Student: The target is a UspA domain-containing protein from unclassified Candidatus Epulonipiscium: MKKVLVCITIQQNSKRLMDKGKEVATEFGAELHVLHIRMGATIFDTPTSHQLFEELFAYGSEIGGEVHFLCSSNVTKTISDFIKENKISHLVVGSTSQNASTVLEELQRKIKSLDEIIVVERAKV

The starting antibody Fv, numbered sequentially along each chain, is: VH: QVQLQQSGPGLVKPSQTLSLTCTVAGGSDDDSIYFWSWIRQPAGKGLEWIGRISDGGRTNYNPSLKSRVTISVDTSKNQFSLRLSSVTAEDTAVYYCARAEFLSSLDSSAMAVWGKGTTVTVSS VL: AIRMTQSPSSLSASVGDRVTITCQASQDIDDDLNWYQQKPGKAPKLLIYVYNVLHTGVPSRFSGSGFGTDFTFTISSLQPEDIATYYCQQSFSFPLTFGQGTKLEIK

Modelled complex:
Amino acid sequence: MKKVLVCITIQQNSKRLMDKGKEVATEFGAELHVLHIRMGATIFDTPTSHQLFEELFAYGSEIGGEVHFLCSSNVTKTISDFIKENKISHLVVGSTSQNASTVLEELQRKIKSLDEIIVVERAKV
Amino acid sequence: QVQLQQSGPGLVKPSQTLSLTCTVAGGSDDDSIYFWSWIRQPAGKGLEWIGRISDGGRTNYNPSLKSRVTISVDTSKNQFSLRLSSVTAEDTAVYYCARAEFLSSLDSSAMAVWGKGTTVTVSS
Amino acid sequence: AIRMTQSPSSLSASVGDRVTITCQASQDIDDDLNWYQQKPGKAPKLLIYVYNVLHTGVPSRFSGSGFGTDFTFTISSLQPEDIATYYCQQSFSFPLTFGQGTKLEIK
């Protein structure tokens, strides 16, 4: 059974990540899951941030995804736990730094049940 | 609570290899991703990042030191180590080990746990 | 390497004062900035990560702001125990680099 997880932030560019997730899910006949992790005490306090949050989650549901919102103080642990608990086979993430490529390599190494990690470069949008 | 316990000699002769070890105490979390880092600070000066290593053995080194530095990890002993070859008086500093954590994102890290430091003097 | 420039290099302030330290990156580092406190003879301590999130146990008088190349660290009401040197540090690209530090003293 194949399941695709898309990890998003609350940014306009996140629709491209969800589109890639939908593409992968369609390819494998897989469930689509969309996850946003709210970190620390940082809350989107502006009206634009609240509007964009709602727009992105509505879009995730519109394209057939199950949308998830979690709070965490440790992003890598939360993603790892989610992948294991939900038996995610494909992870779609965005990346903007050199750290991301090395972190993604470690994530793949630690979570051997993952078939593939797909990186969408957000800086090219 | 995780603690980083540093060990190694405080005096090293010029041209020799500085060797320091950091032992991780207080448990580990297999589901988290950590990078094990070395940082140094000459007396009265700022902090210089030396490099880091993952549990899987992937390293990143400061280019200014890359030809002389090796960082290694031994997960069976909960230890990671620094070797700095061909030392000179310019390598005299306090050396810190630290655990880098990804608290807010996959592409941003912070050194959240630090060892107490080892004063290393390079002298004849 | 990305240079991190802090201002001022040192300052003195009275208990209860608002203290502001700035950090400028030589290129855009997005939100990838951390702040550390180092008391004399001690290791640095993480205060703030990703420019504005307080690390666990850090008092709310500490805050951060900025984005891109210009970042600000603020102590809203200075306390005697805040005597330290403060460092910014970027995690955007290798090598990871620190600012030169800002020494804070109480008058």

Tutor: All structures and binding effects here are predicted, and none has been measured.

Student: What does heavy D31N + light F94A do?

Tutor: The pair is expected to help, so this mutant becomes the current lead. In CDR-H1, D31 forms salt bridges with target K77 and K84 but sits near the like-charged target D81. Neutral N31 hydrogen-bonds to D81 and K84 instead, plausibly relieving repulsion. Light A94 gives up the phenylalanine's contact with target Q98. This comparison alone cannot divide the credit.

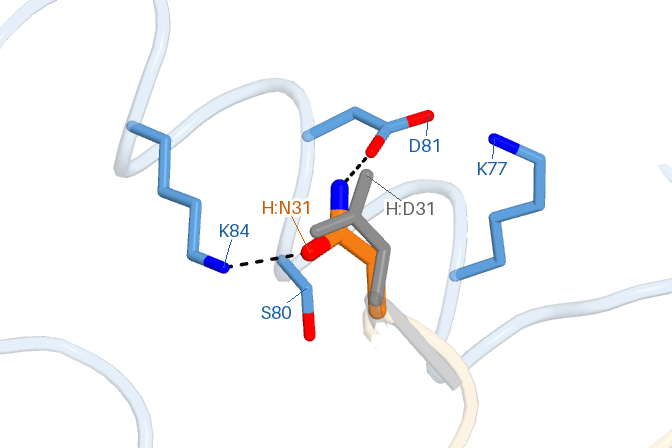
Heavy D31N by target K77, S80, D81 and K84, with the old side chain gray, the new orange and the target blue. Throughout, dashed lines are the polar contacts of just the one model drawn; the text goes by what most predictions agree on, which may be fewer bonds.

Student: And heavy R58F + F102L?

Tutor: It comes out far behind in the prediction. In the lead, heavy R58 forms a salt bridge with target E105, and heavy F102 rests against target T76 and V103. Phenylalanine cannot pair charges and leucine offers less surface, but the mutant cannot be placed reliably, so either edit could be responsible.

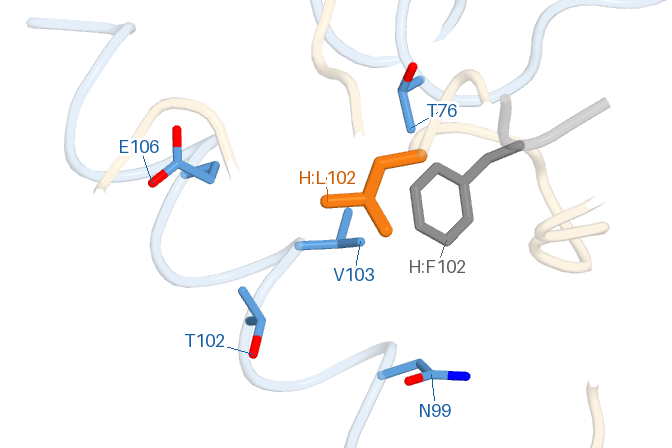
Heavy F102L, overlaid on the lead's pose, near target T76, T102 and V103.

Student: What about heavy S54R?

Tutor: The calculation strongly disfavors it. S54, in CDR-H2, hydrogen-bonds to target E106. Arginine makes a salt bridge there and reaches target T102, but heavy R58 loses T102 and heavy S104 loses target M39. The long side chain may disturb the fit more than its charge repays.

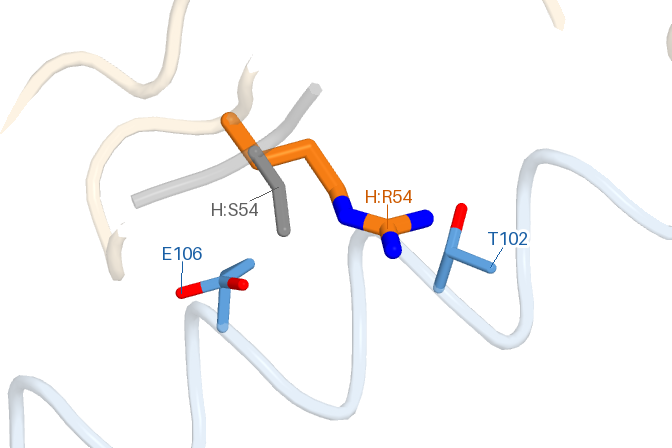
Heavy S54R beside target T102 and E106.

Student: How does heavy L103N + S105I fare?

Tutor: It is expected to be a much weaker binder. Both original CDR-H3 residues only graze the target, around its V75, and the mutant has no dependable placement. The lead's contacts do not explain this; the edits may alter the loop's shape.

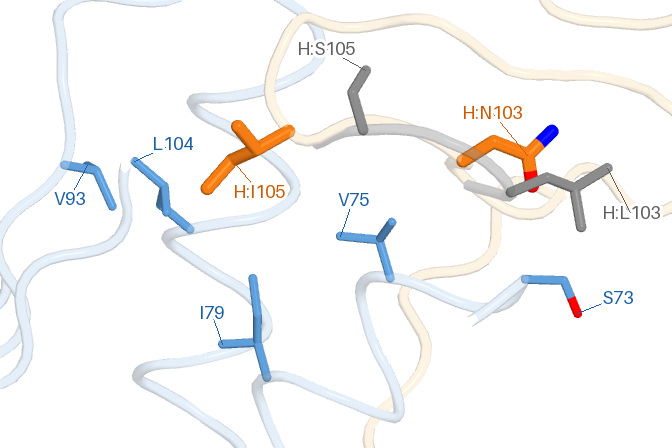
Heavy L103N + S105I, overlaid on the lead's pose, near target S73, V75 and I79.

Student: Then heavy S109L, in the same loop?

Tutor: That is expected to hurt. Serine has no lasting target contact, and leucine merely brushes target N99. Meanwhile heavy F102 loses its backbone hydrogen bond to target V75, and heavy F35 leaves N99. The added bulk seems to unsettle useful neighbors.

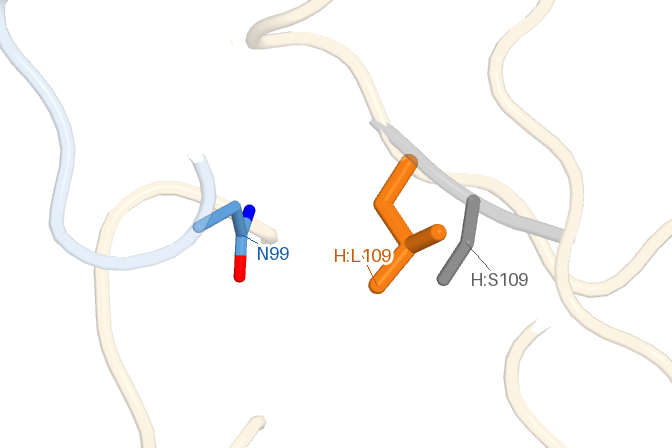
Heavy S109L near target N99.

Student: What happens with heavy N31D?

Tutor: It comes out behind in the prediction. Aspartate regains a salt bridge with target K84, but again faces target D81 and loses the backbone hydrogen bond to target S80. Since light A94 stays, this isolates the preference for asparagine, whose amide can bond to acidic and basic neighbors alike.

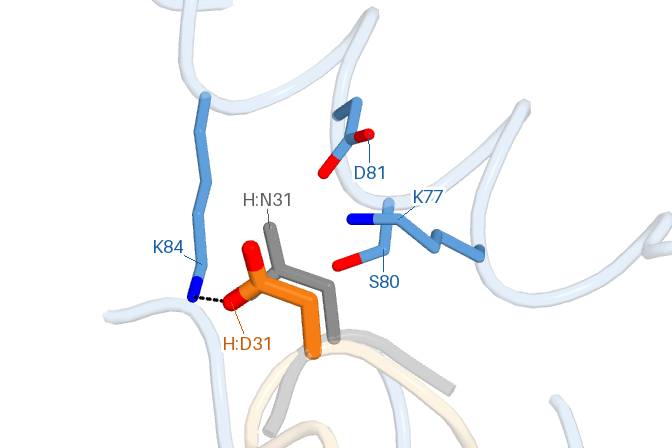
Heavy N31D among target K77, S80, D81 and K84.

Student: And heavy S54K?

Tutor: It is expected to hurt badly. Lysine removes the hydroxyl that bonds to target E106, and no trustworthy bound arrangement emerges. Together with arginine, this suggests that a nearby acid does not guarantee room for a long, positive side chain.

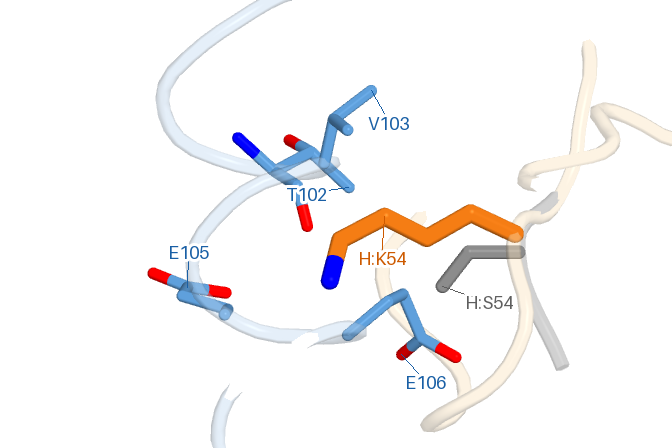
Heavy S54K, overlaid on the lead's pose, near target T102, E105 and E106.

Student: What does heavy F35Y do?

Tutor: The calculation disfavors it. Phenylalanine lies against target N99 and T102, while tyrosine keeps only T102. Its hydroxyl finds no hydrogen-bond partner on the target, so it may add size and polarity without compensation.

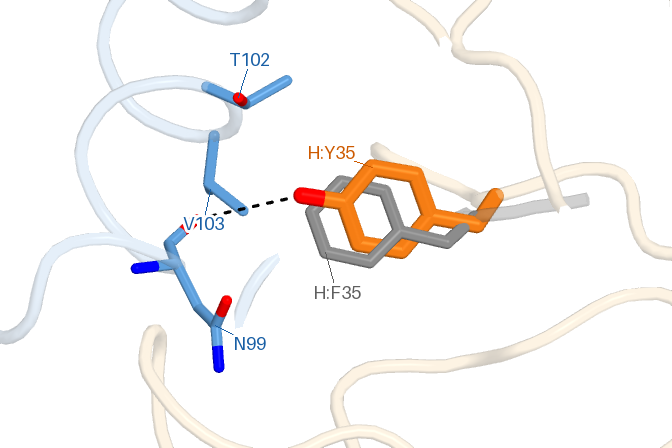
Heavy F35Y beside target N99, T102 and V103.

Student: How about heavy G56W?

Tutor: This mutant is expected to be a far weaker binder. G56 brings the CDR-H2 backbone close enough to hydrogen-bond with target E106. With tryptophan, the binder's placement is uncertain. The large ring probably obstructs that close approach, or the turn needs glycine's backbone freedom.

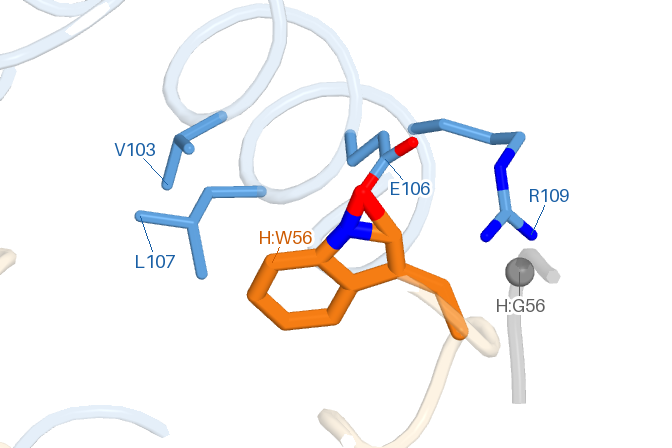
Heavy G56W near target V103, E106, L107 and R109.

Student: And heavy I33M + L106E?

Tutor: It comes out behind in the prediction. Heavy M33 keeps most of isoleucine's contacts, exchanging target V103 for K110. Heavy L106 sits against target V75 and I79, whereas glutamate only skims target T9, and the binder shifts. A charge suits that greasy patch poorly, though neither edit is tested alone.

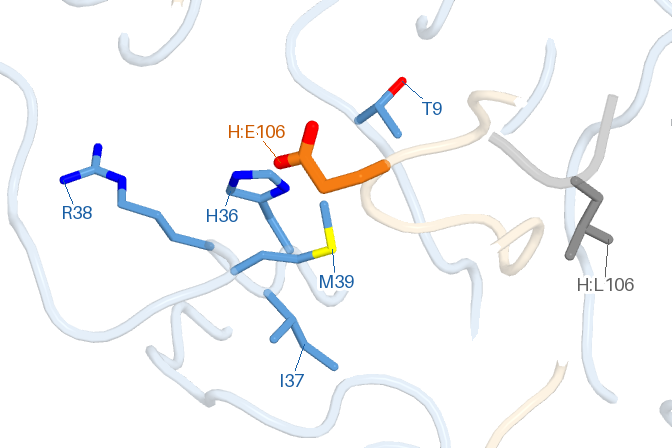
Heavy L106E near target T9, I37 and M39, with the lead overlaid on the mutant's pose.

Student: What about heavy S54G?

Tutor: It is expected to hurt, though less than arginine or lysine. Glycine loses the hydrogen bond to target E106 and hardly reaches it. Being small is apparently not enough; the hydroxyl seems to contribute.

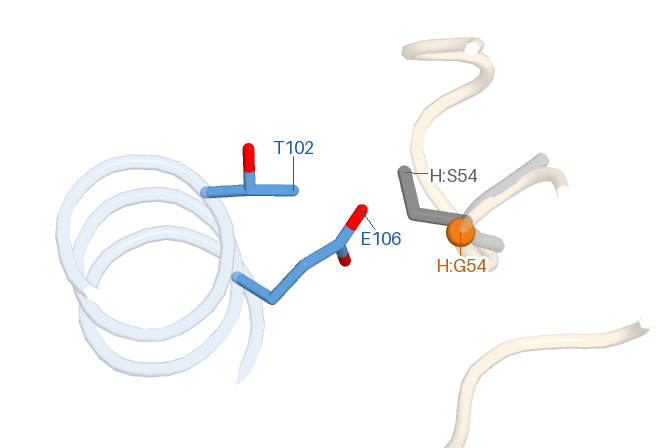
Heavy S54G beside target T102 and E106.

Student: How does light Y49D fare?

Tutor: It is expected to be a weaker binder. This framework tyrosine lightly touches target M39 and S73, and aspartate holds neither. The binder shifts, and heavy D29 loses its salt bridge with target K77. The ring may help position the binder despite its slim contact.

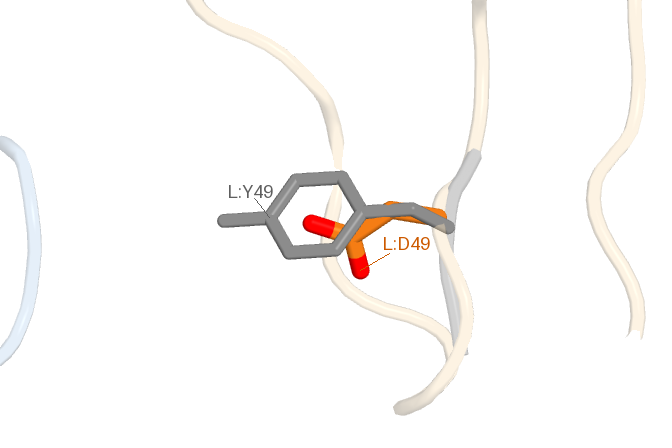
Light Y49D, with the lead overlaid on the mutant's pose and no target residue close enough to draw.

Student: And heavy S32G?

Tutor: It comes out ahead in the prediction and is now the current lead. Glycine drops serine's hydrogen bond to target N74 but keeps the backbone bond to target K110. Heavy Y34 takes over at N74, and heavy D30 meets target K77 as heavy D29 loses its salt bridge there. Extra flexibility may let CDR-H1 settle better.

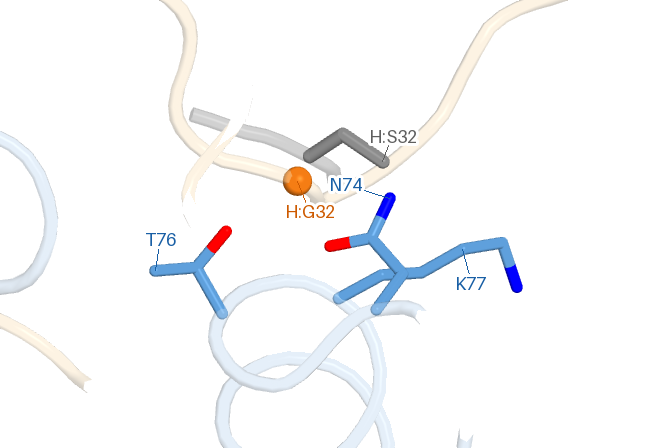
Heavy S32G near target N74, T76 and K77.

Student: What happens with heavy G56K?

Tutor: It is heavily disfavored by the calculation. Lysine leans against target E106 without forming a salt bridge, the backbone hydrogen bond disappears, and the binder moves. As with tryptophan, a large side chain seems incompatible with this close approach.

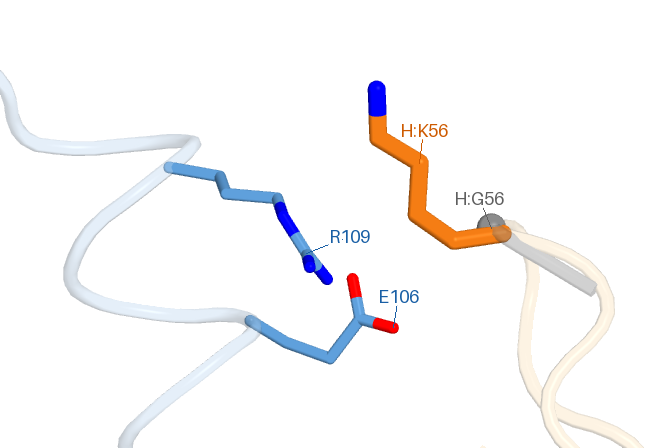
Heavy G56K near target E106 and R109, with the lead overlaid on the mutant's pose.

Student: Then heavy S54T?

Tutor: It is expected to be a stronger binder and replaces the current lead. Threonine keeps the hydrogen bond and close fit with target E106. Heavy F35 gains target N99 and V103, and heavy I33 gains target K110, although heavy D30 loses its backbone bond there. The added methyl may steady the loop while preserving a short hydroxyl side chain.

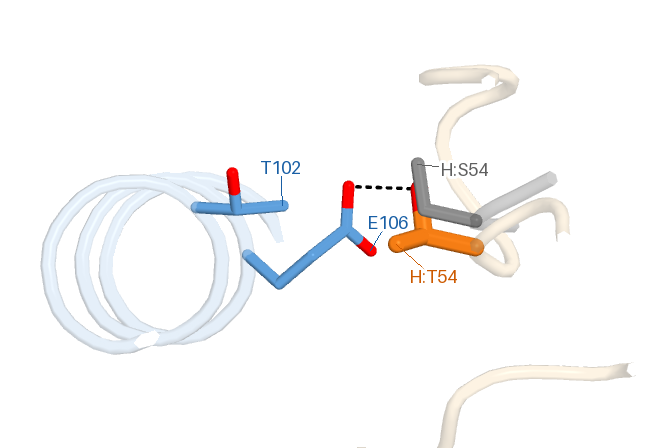
Heavy S54T beside target T102 and E106.

Student: And heavy F35L + light F92L?

Tutor: It comes out about level in the prediction, so the lead stands. Heavy L35 only grazes target T102, giving up the ring's contact with target N99 and V103. Light L92 newly brushes N99, and heavy R52 hydrogen-bonds to it. Gains may offset losses, but the separate effects are unknown.

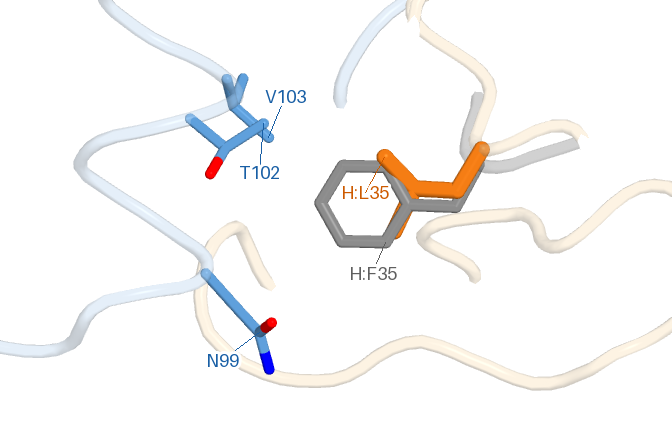
Heavy F35L beside target N99, T102 and V103.

Student: Which design is best overall?

Tutor: The one with heavy D31N + S32G + S54T and light F94A. It comes out far ahead of the start in the prediction, with a confidently modelled interface.

Its sequence is: VH: QVQLQQSGPGLVKPSQTLSLTCTVAGGSDDNGIYFWSWIRQPAGKGLEWIGRITDGGRTNYNPSLKSRVTISVDTSKNQFSLRLSSVTAEDTAVYYCARAEFLSSLDSSAMAVWGKGTTVTVSS VL: AIRMTQSPSSLSASVGDRVTITCQASQDIDDDLNWYQQKPGKAPKLLIYVYNVLHTGVPSRFSGSGFGTDFTFTISSLQPEDIATYYCQQSFSAPLTFGQGTKLEIK

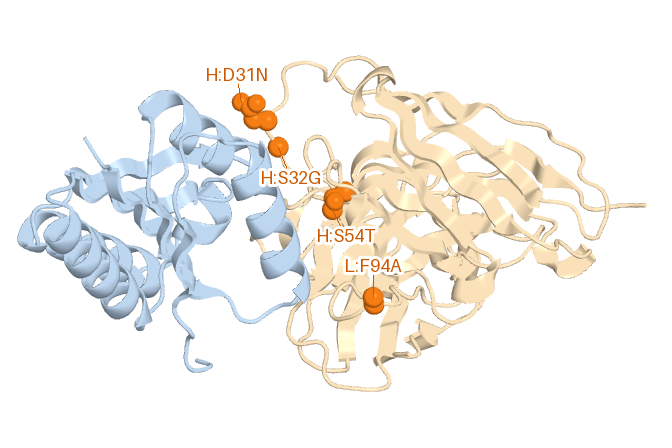
The final complex, target pale blue and binder pale orange, with side chains that differ from the start as orange spheres.

Student: So what does this target want from a binder?

Tutor: The predictions favor an interface carried mostly by the heavy chain. Hydrophobic heavy I33, F35 and F102 cover the surface around target T76 and V103, while heavy R58 and D55 pair with target E105 and K110. Heavy D107 hydrogen-bonds to the target's S95 and S97 stretch, and light Y49 rests against target M39.

On the heavy chain, they favor a neutral amide at 31 facing target D81 and K84, and glycine at 32. Opposite target E106, they favor a short hydroxyl side chain at 54, preferably threonine, and glycine at 56.

They disfavor large side chains at heavy 54 and 56, even with a complementary charge, along with aspartate at heavy 31 or light 49, tyrosine at heavy 35 and leucine at heavy 109. Less certainly, since the edits came in pairs, they favor leaving CDR-H3 intact and keeping heavy 106 hydrophobic.